# Lecture notes: a helical minibinder against bacterial thioredoxin

The target is thioredoxin from bacteria, a small redox protein whose Trp-Cys-Gly-Pro-Cys motif carries out disulfide exchange. The binder is a 91-residue helical minibinder.

Target sequence: MQTVASSEFEREALQAEGVVLVDFSASWCGPCRRLEPELNAVAEEMAGQVKVIKVDVDASPDIAEKYGVQGIPQMNVLKGGQVVDRMVGLMPKAQIVTALKRHL

Starting binder sequence: MLERIYRIFRRAMLAKGYSDEEVEELFVKFMPYVVGYMLGGKPDKELMKNPEVNEIFDIASDAIEEELNITESELMELYYDLAVEYLRRNQ

The two are predicted to dock like this:
């Protein structure tokens, strides 16, 4: 799972073809650290269907603010550069995969 | 389930060297932290960033997984149920 900086976000998230899962995270966030292995498993299971990226909200506060991120972890589902779904909080891989499949 | 998780939490915190008083104080912070993350609420930003609460969350999570012999995904499901139970008792 790739961490995407502000300078890369347009290319990596908005201009990507297909579905992109954007994980808003921070290194100090315990639930975010527990979510990361679940997201790596999502990225592996859905390789070729969904691109999974991480945005560090401390490194990219401008992106976090643009998407109204008020609590982390938050996962935005982008399709064609538009937010089509949003998930906030800690949840297991199976739930994330189910949500992503609705947008494929 | 709350009582069972509290006992696991207490044992884990005592094993790390926390006093009985500290365990009580940490649990008072731990449960709203869990509720916020599991039920879609927004935990207090100071609580979210609190280094001690984030550390004890990892300690407690590992202890619960070990004692109950459950996976990370099962732990997340347990935390959801635990959060619901906590809110019902603290209305």
């Amino acid at each position: 799972m790739q961490t995407v900086a502000s300078s890369e976000f347009e290319r990596e998230a908005l201009q990507a073809e297909g579905v992109v899962l954007v994980d808003f995270s921070a290194s100090w966030c315990g639930p975010c650290r527990r979510l990361e292995p679940e997201l790596n498993a999502v990225a592996e299971e859905m390789a070729g269907q969904v691109k999974v990226i991480k945005v560090d909200v401390d490194a990219s506060p401008d992106i976090a603010e643009k998407y109204g991120v008020q609590g982390i972890p938050q996962m935005n589902v982008l399709k064609g550069g538009q937010v089509v779904d949003r998930m906030v909080g800690l949840m297991p891989k199976a739930q994330i995969v189910t949500a992503l499949k609705r947008h494929l | 389930m709350l009582e069972r998780i509290y006992r696991i939490f207490r044992r884990a915190m005592l094993a790390k060297g926390y006093s009985d008083e500290e365990v009580e104080e940490l649990f008072v912070k731990f449960m709203p932290y869990v509720v916020g993350y599991m039920l879609g609420g927004k935990p207090d930003k100071e609580l979210m960033k609190n280094p001690e609460v984030n550390e004890i969350f990892d300690i407690a999570s590992d202890a619960i997984e070990e004692e109950l012999n459950i996976t990370e995904s099962e732990l997340m499901e347990l935390y959801y149920d635990l959060a619901v139970e906590y809110l019902r008792r603290n209305q």

Every structure and every outcome below was computed, not measured, and whether any of these designs really binds is unknown.

## The site and the starting interface

The binder was modelled against the active-site face of thioredoxin. Target loops supplied Trp28 and Cys29, the stretch Gln70 to Pro73, and the stretch Gly89 to Pro92. Beside them, a target helix presented Gly30 and Pro31, then two positive residues, Arg33 and Arg34, and further along the negative Glu38. The site is therefore greasy in places and strongly charged in others.

The binder met it with four helices and a loop. On helix 2, Tyr33 packed on the target's Pro31, Tyr37 lay against Pro31, Ile72 and Pro73 while its backbone hydrogen-bonded to that of Leu90, and Met38 also packed on Leu90. Lys42, in the loop that follows, reached Gln70. On helix 3, Met48 and Lys49 packed on Trp28. Helix 4 brought Asn54 to the backbone of Gly30, Phe57 to Gly30, Pro31 and Arg34, and Ser61 to Arg34. It also carried three acids, Asp58, Asp62 and Glu65, facing the arginines. On helix 5, Glu72 paired with Arg34, Ser73 hydrogen-bonded to Glu38, and Met76 packed on Glu38, Leu90, Met91 and Pro92.

Each candidate below changed the parent sequence, meaning the best design so far.

## D58Y

The first swap replaced an acid in the middle of helix 4 with a large aromatic. Asp58 had formed salt bridges with the target's Arg33 and Arg34.

This candidate was far less likely to bind, by the model, and the parent sequence stayed as it was. No dependable placement emerged for Tyr58, so its contacts cannot be read. The likely reason is the lost negative charge, which tyrosine cannot replace in front of two arginines.

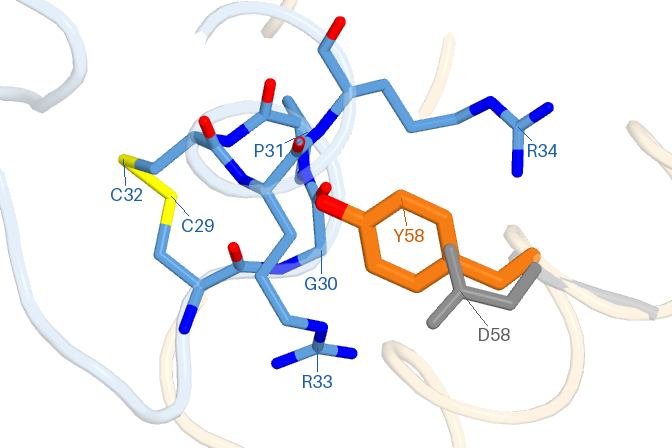
D58Y laid onto the earlier design's pose, with the old side chain in gray, the new one in orange and target residues in blue, including Gly30, Pro31, Arg33 and Arg34. The close-ups each come from a single predicted structure, whose polar contacts are dashed; some don't hold up in repeat predictions, and the text doesn't count them.

## D58K

The same position was tried again, this time with the charge reversed. The residue being replaced was still the Asp58 that bridged the target's Arg33 and Arg34.

By the model, binding again became far less likely, and the parent sequence was kept. The pose was too uncertain to assign contacts to Lys58. Repulsion between like charges probably contributed, since lysine would sit near two arginines.

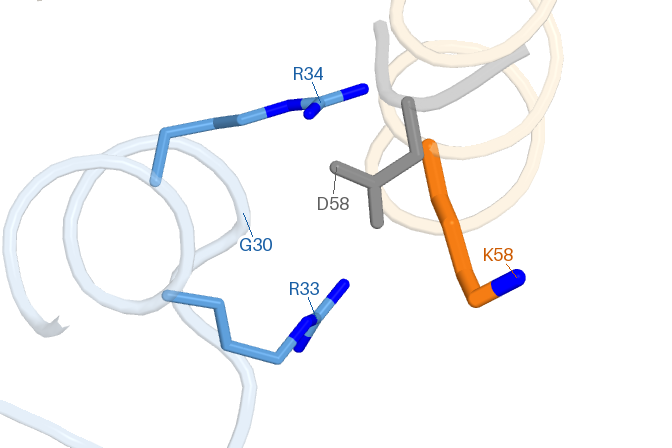
D58K, shown with the target's Gly30, Arg33 and Arg34.

## E72R

This swap moved to helix 5, where Glu72 packed on the target's Arg34 and formed a salt bridge with it. Arginine is longer and carries the opposite charge.

The candidate was less likely to bind, by the model, though the drop was smaller than for either swap at position 58. The parent sequence was unchanged. Arg72 had no reliable modelled position, but a positive side chain facing the positive Arg34 is a plausible cause.

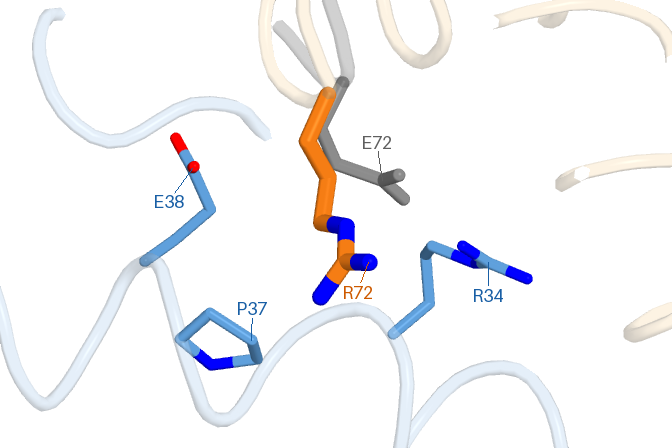
E72R, shown with the target's Arg34, Pro37 and Glu38.

## Y37W/M48R/S73E

Three swaps came together here. Tyr37 had packed on the target's Pro31, Ile72 and Pro73, Met48 had packed on Trp28, and Ser73 had hydrogen-bonded to Glu38.

The model rated this candidate far less likely to bind, so the parent sequence carried on. None of the three new side chains could be placed with confidence. One suspect is S73E, which would set a negative charge near the target's Glu38, but the trio does not show which swap did the damage.

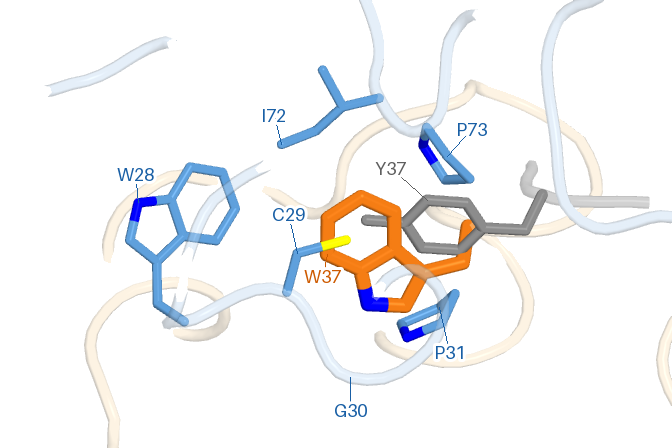
Y37W, shown with target residues including Trp28, Pro31, Ile72 and Pro73.

## E65R/E72M/M76K

Glu65 and Glu72 had both formed salt bridges with the target's Arg34. Met76 had packed on Glu38, Leu90, Met91 and Pro92. This candidate replaced the two acids with arginine and methionine, and the methionine with lysine.

It was far less likely to bind, by the model, and was not carried forward. The new contacts could not be resolved. Taken as a group, the swaps made the binder much more positive close to Arg34, which may explain the result, but their separate effects remain unknown.

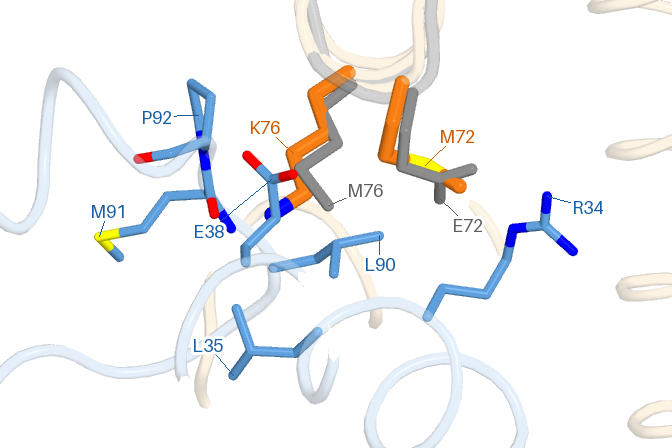
E72M and M76K laid onto the earlier design's pose, with target residues including Arg34, Glu38, Leu90 and Met91.

## E72N

Position 72 returned on its own, with asparagine in place of glutamate. The old side chain had packed on the target's Arg34 and paired with its charge. Asparagine is shorter and neutral, but still polar.

This candidate was more likely to bind, by the model, and became the new parent sequence. The Asn72 side chain hydrogen-bonded to the backbone of Arg34 and to the side chains of Arg34 and Glu38. Elsewhere, the binder's Asn54 began to pack on Trp28, Tyr37 no longer packed on Ile72, and Asp58 kept its salt bridge with Arg33 but not the one with Arg34. A neutral amide can probably serve both a positive and a negative neighbor, whereas glutamate would be repelled by Glu38.

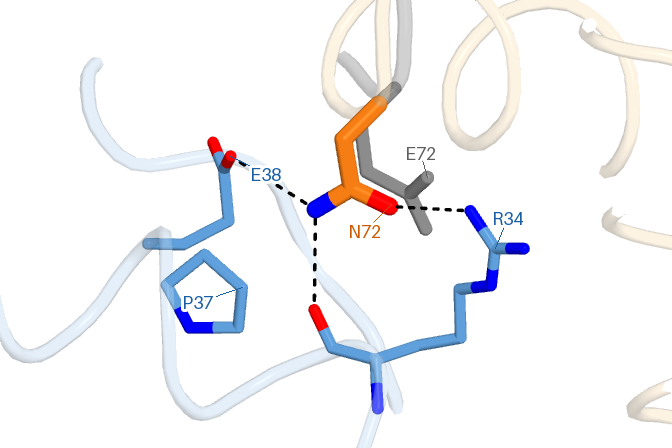
E72N, shown with the target's Arg34, Pro37 and Glu38.

## F57Y

Phe57, on helix 4, packed on the target's Gly30, Pro31 and Arg34. Tyrosine keeps the ring and adds a hydroxyl group.

By the model, this candidate was less likely to bind, and the parent sequence stayed in place. Tyr57 packed on the same three target residues, so the contacts do not explain the loss. The added polar group may have been poorly accommodated in a spot that suited a plain ring.

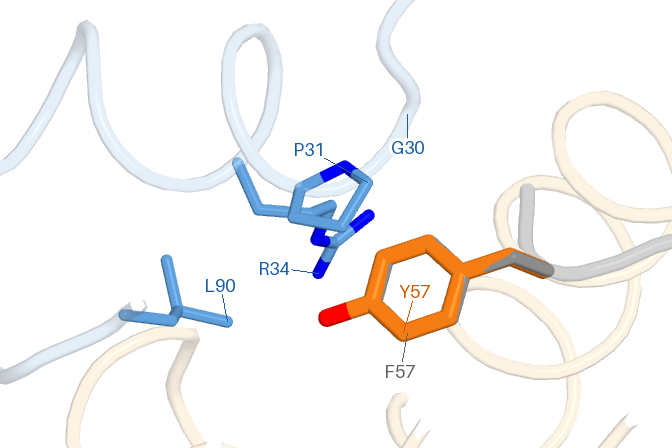
F57Y, shown with the target's Gly30, Pro31, Arg34 and Leu90.

## Y37K/K49D/S73N

In the parent sequence, Tyr37 now packed on the target's Pro31 and Pro73, its side chain hydrogen-bonded to the backbone of Ile72, and its backbone still bonded to that of Leu90. Lys49 packed on Trp28, and Ser73 hydrogen-bonded to Glu38. All three were swapped at once.

The candidate was far less likely to bind, by the model, and was dropped. There was no trustworthy pose from which to read new contacts. Y37K gave up an aromatic ring beside two prolines, which may have hurt, but nothing here separates it from its companions.

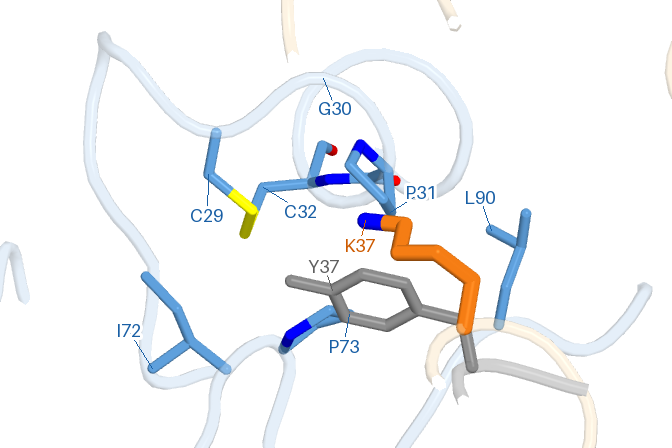
Y37K laid onto the earlier design's pose, with target residues including Pro31, Ile72, Pro73 and Leu90.

## F57L

Phe57 was tested once more, with leucine, which is also greasy but smaller and not aromatic. The phenylalanine had been packing on the target's Gly30, Pro31 and Arg34.

Binding was rated far less likely by the model, a heavier loss than with tyrosine, and the parent sequence remained. Leu57 could not be placed reliably. The smaller side chain, lacking a ring, probably filled the space less well.

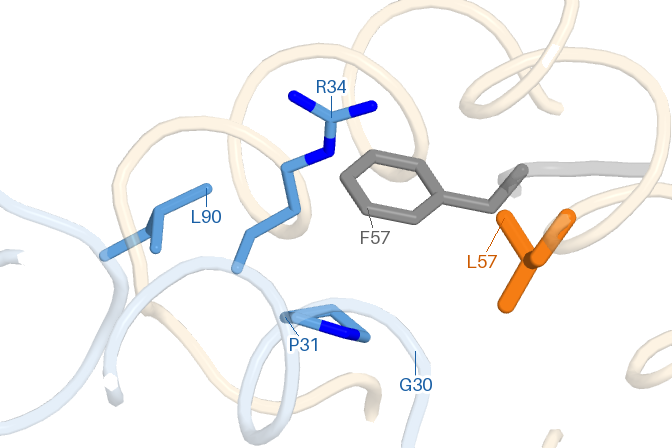
F57L laid onto the earlier design's pose, with the target's Gly30, Pro31, Arg34 and Leu90.

## M76F

Met76, on helix 5, packed on the target's Glu38, Leu90, Met91 and Pro92. Phenylalanine replaced a flexible greasy side chain with a rigid aromatic one.

The model saw the candidate as about equally likely to bind, and the parent sequence was retained. Phe76 kept all four contacts and added Arg34 and Leu35, while the binder's Asn54 stopped packing on Trp28. Both side chains are large and greasy, which may be why they were interchangeable.

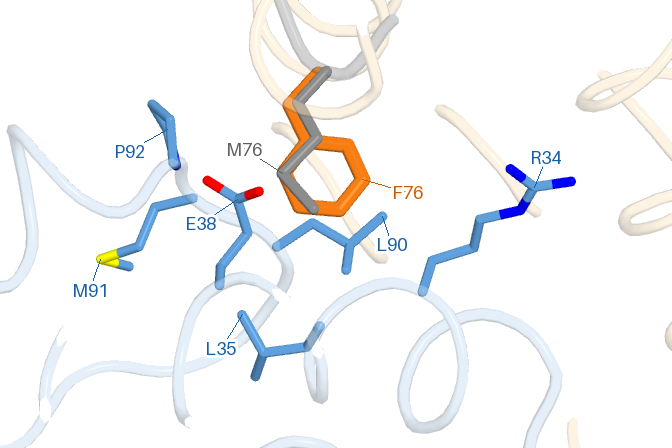
M76F, shown with target residues including Arg34, Leu35, Leu90 and Met91.

## Y37H/S61E/S73Y

Tyr37 had the contacts described for the previous trio, Ser61 packed on the target's Arg34, and Ser73 hydrogen-bonded to Glu38. This candidate swapped all three.

It was far less likely to bind, by the model, and did not replace the parent sequence. The new side chains had no settled positions. The bulk of tyrosine in place of the small Ser73 is one possible cause, but the swaps cannot be told apart.

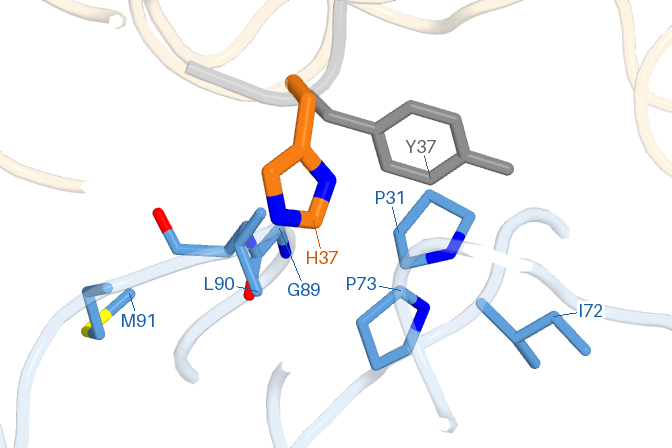
Y37H laid onto the earlier design's pose, with target residues including Pro31, Ile72, Pro73 and Leu90.

## K45R/D62V/S73L

Lys45, on helix 3, had only a marginal contact with the target's Gln70. Asp62 formed a salt bridge with Arg34, and Ser73 a hydrogen bond to Glu38.

The candidate was less likely to bind, by the model, so the parent sequence held. Arg45 touched Gln70 as lightly as before, Val62 had only a slight contact with Arg34, and Leu73 packed on Pro92. Ser61 no longer packed on Arg34, and Asn72 lost its hydrogen bond to Glu38. Replacing two polar partners of charged target residues with greasy side chains probably cost more than the new packing returned, though the share of each swap is unknown.

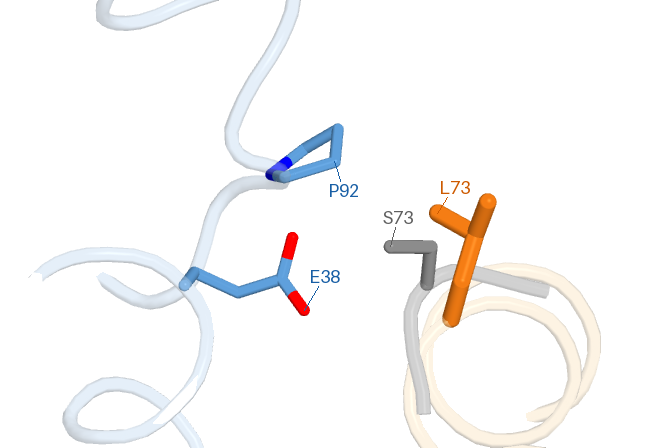
S73L, shown with the target's Glu38 and Pro92.

## S61T

Ser61 packed on the target's Arg34 from helix 4. Threonine keeps the hydroxyl and adds one methyl group.

The prediction was essentially unchanged, and the parent sequence was kept. Thr61 still packed on Arg34, although Asn54 again lost its packing on Trp28. So small a change in size was probably easy to absorb.

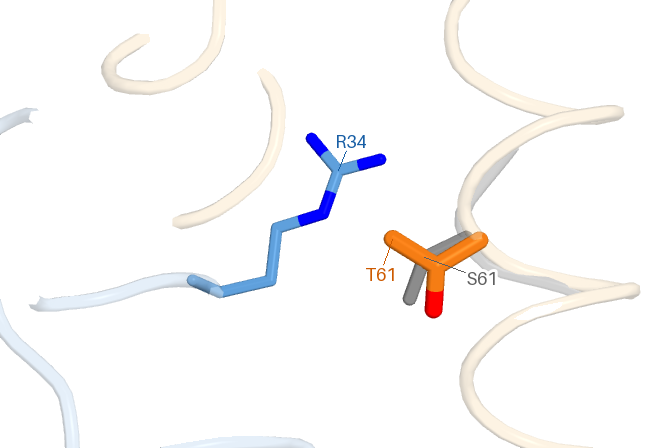
S61T, shown with the target's Arg34.

## K45L

Here Lys45, with its marginal contact to the target's Gln70, was swapped alone for a greasy leucine.

The model found no real difference in the likelihood of binding, and the parent sequence did not change. Leu45 made no steady contact with the target, and Asn54 lost its packing on Trp28. A residue that contributed so little contact probably had little to lose.

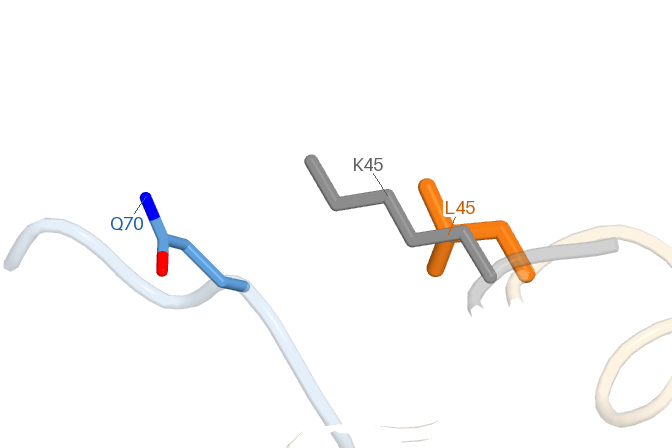
K45L, shown with the target's Gln70.

## Y33F

Tyr33, on helix 2, packed on the target's Pro31. Phenylalanine is the same ring without the hydroxyl group.

This candidate was far more likely to bind, by the model, and became the parent sequence. Phe33 packed on Pro31 just as the tyrosine had, so the listed contacts do not account for so large a gain. Perhaps the hydroxyl had been an unpaired polar group in a greasy setting.

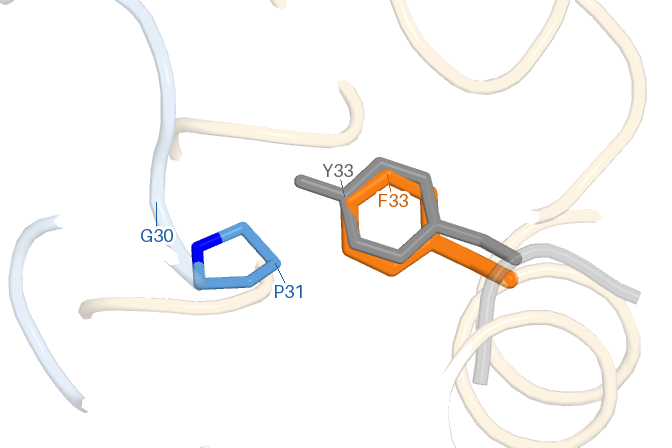
Y33F, shown with the target's Gly30 and Pro31.

## Y37N

Position 37 was now changed by itself. In the current parent sequence, Tyr37 packed on the target's Pro31 and Pro73, and its side chain hydrogen-bonded to the backbone of Ile72.

The candidate came out about as likely to bind, by the model, and the parent sequence stayed. Asn37 still packed on Pro31, and its backbone hydrogen-bonded to that of Leu90. The contacts with Pro73 and Ile72 were gone, as was the packing of the binder's Met48 on Gly71. The new backbone bond may have offset some of these losses.

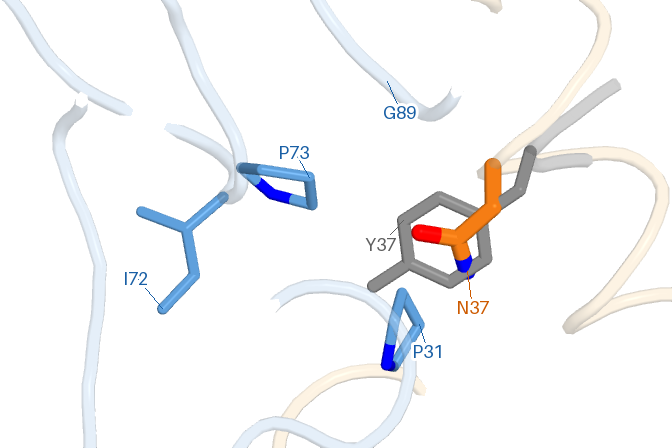
Y37N, shown with the target's Pro31, Ile72, Pro73 and Gly89.

## M48F

Met48, on helix 3, packed on the target's Gly71 in the parent sequence. The swap put a rigid aromatic ring in its place.

By the model, the candidate was far less likely to bind, and the parent sequence was kept. Yet Phe48 packed on Trp28, Gly71 and Ile72, more of the target than methionine had touched. The contacts therefore do not explain the loss, though a bulky, rigid ring may have fitted poorly.

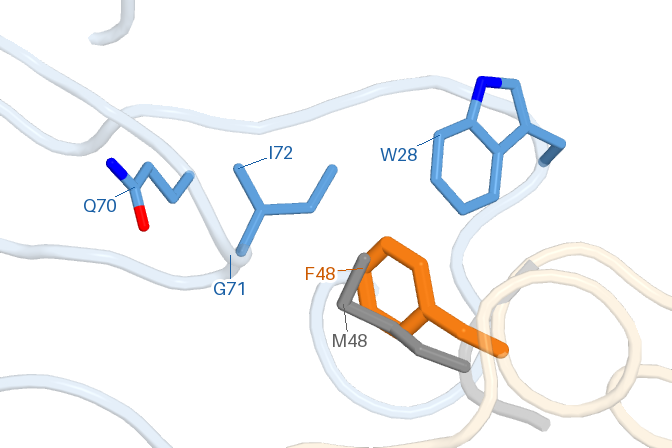
M48F, shown with the target's Trp28, Gln70, Gly71 and Ile72.

## Y18F/K49R/I56A

Of these three positions, only Lys49 touched the target, packing on Trp28. Tyr18, in a loop, and Ile56, on helix 4, made no steady contact with it.

The candidate was more likely to bind, by the model, and became the parent sequence. Arg49 still packed on Trp28, and Phe18 and Ala56 remained clear of the target. Met48 regained packing on Trp28, while Met76 gave up a contact with Arg34. These small shifts do not identify a cause, and the gain belongs to the three swaps together.

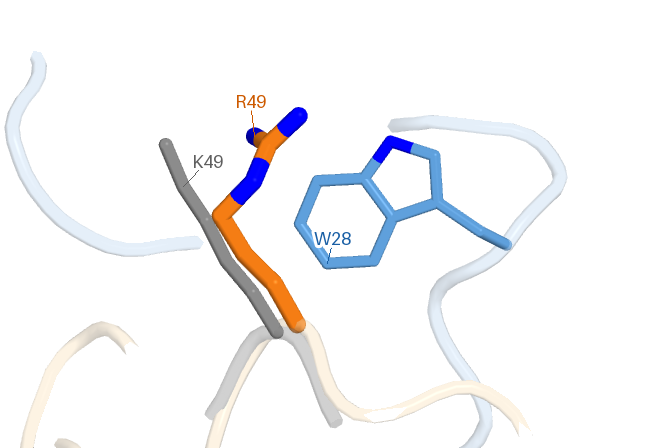
K49R, shown with the target's Trp28.

## F33Y/R49K/N72E

The last candidate put the starting residues back at three positions. Phe33 packed on the target's Pro31 and Arg49 on Trp28, while Asn72 hydrogen-bonded to Arg34, through both its backbone and its side chain, and to Glu38.

Binding became far less likely, by the model, and the parent sequence stood. Tyr33 and Lys49 packed as their predecessors had. Glu72 recovered its salt bridge with Arg34 and packed on Arg34 and Glu38. Its negative charge near Glu38 may have counted against it. The result agrees with the separate gains from E72N and Y33F, but does not divide the loss among the three swaps.

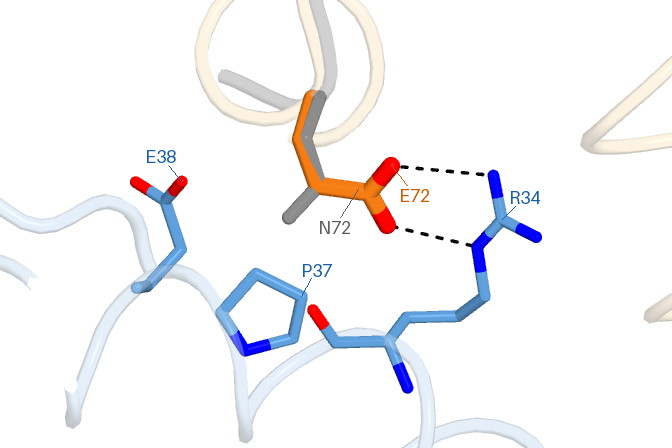
N72E, shown with the target's Arg34, Pro37 and Glu38.

## The final design

The best design was therefore the parent sequence that entered the last comparison. It carried Y18F, Y33F, K49R, I56A and E72N, and was far more likely to bind than the starting design, by the model.

Final binder sequence: MLERIYRIFRRAMLAKGFSDEEVEELFVKFMPFVVGYMLGGKPDKELMRNPEVNEAFDIASDAIEEELNITNSELMELYYDLAVEYLRRNQ

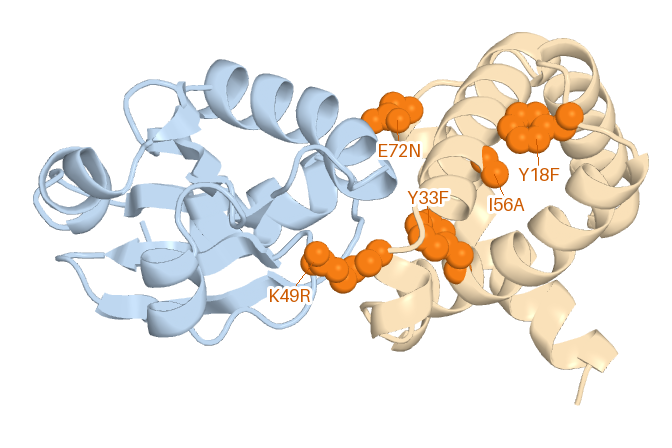
The whole final complex, with the target in pale blue, the binder in pale orange, and the side chains that differ from the start as orange spheres.

## What this target wants from a binder

The predictions favor a greasy, aromatic patch over the target's Pro31. Phenylalanine was preferred to tyrosine at both 33 and 57, and leucine at 57 was worse still. Contact alone was a poor guide, because tyrosine touched the same target residues at both positions.

Arg33 and Arg34 call for acids on helix 4. The evidence is clearest at Asp58, where tyrosine and lysine each failed alone. Asp62 and Glu65 also paired with Arg34, but were changed only in groups. More negative charge is not always better, however. At position 72, between Arg34 and Glu38, the predictions favored neutral asparagine over glutamate, and arginine did worse than glutamate.

Near Trp28 and Gly71, methionine suited position 48 and phenylalanine did not. Lysine and arginine both packed on Trp28 from position 49, and the gain that came with arginine was shared with two other swaps. Along Leu90 and Met91, position 76 accepted either methionine or phenylalanine, while lysine there appeared only in a failed trio.

Some positions were forgiving: 61 took serine or threonine, 45 took lysine or leucine, and 37 took tyrosine or asparagine. Tryptophan, lysine and histidine at 37 were seen only in failed groups, so they remain unjudged. Serine at 73, beside Glu38, is a cautious choice, since every group that replaced it did worse, though it was never tested alone.

The predictions advise against positive charge facing the arginines, extra bulk at position 48, and a polar hydroxyl on the rings that pack on Pro31.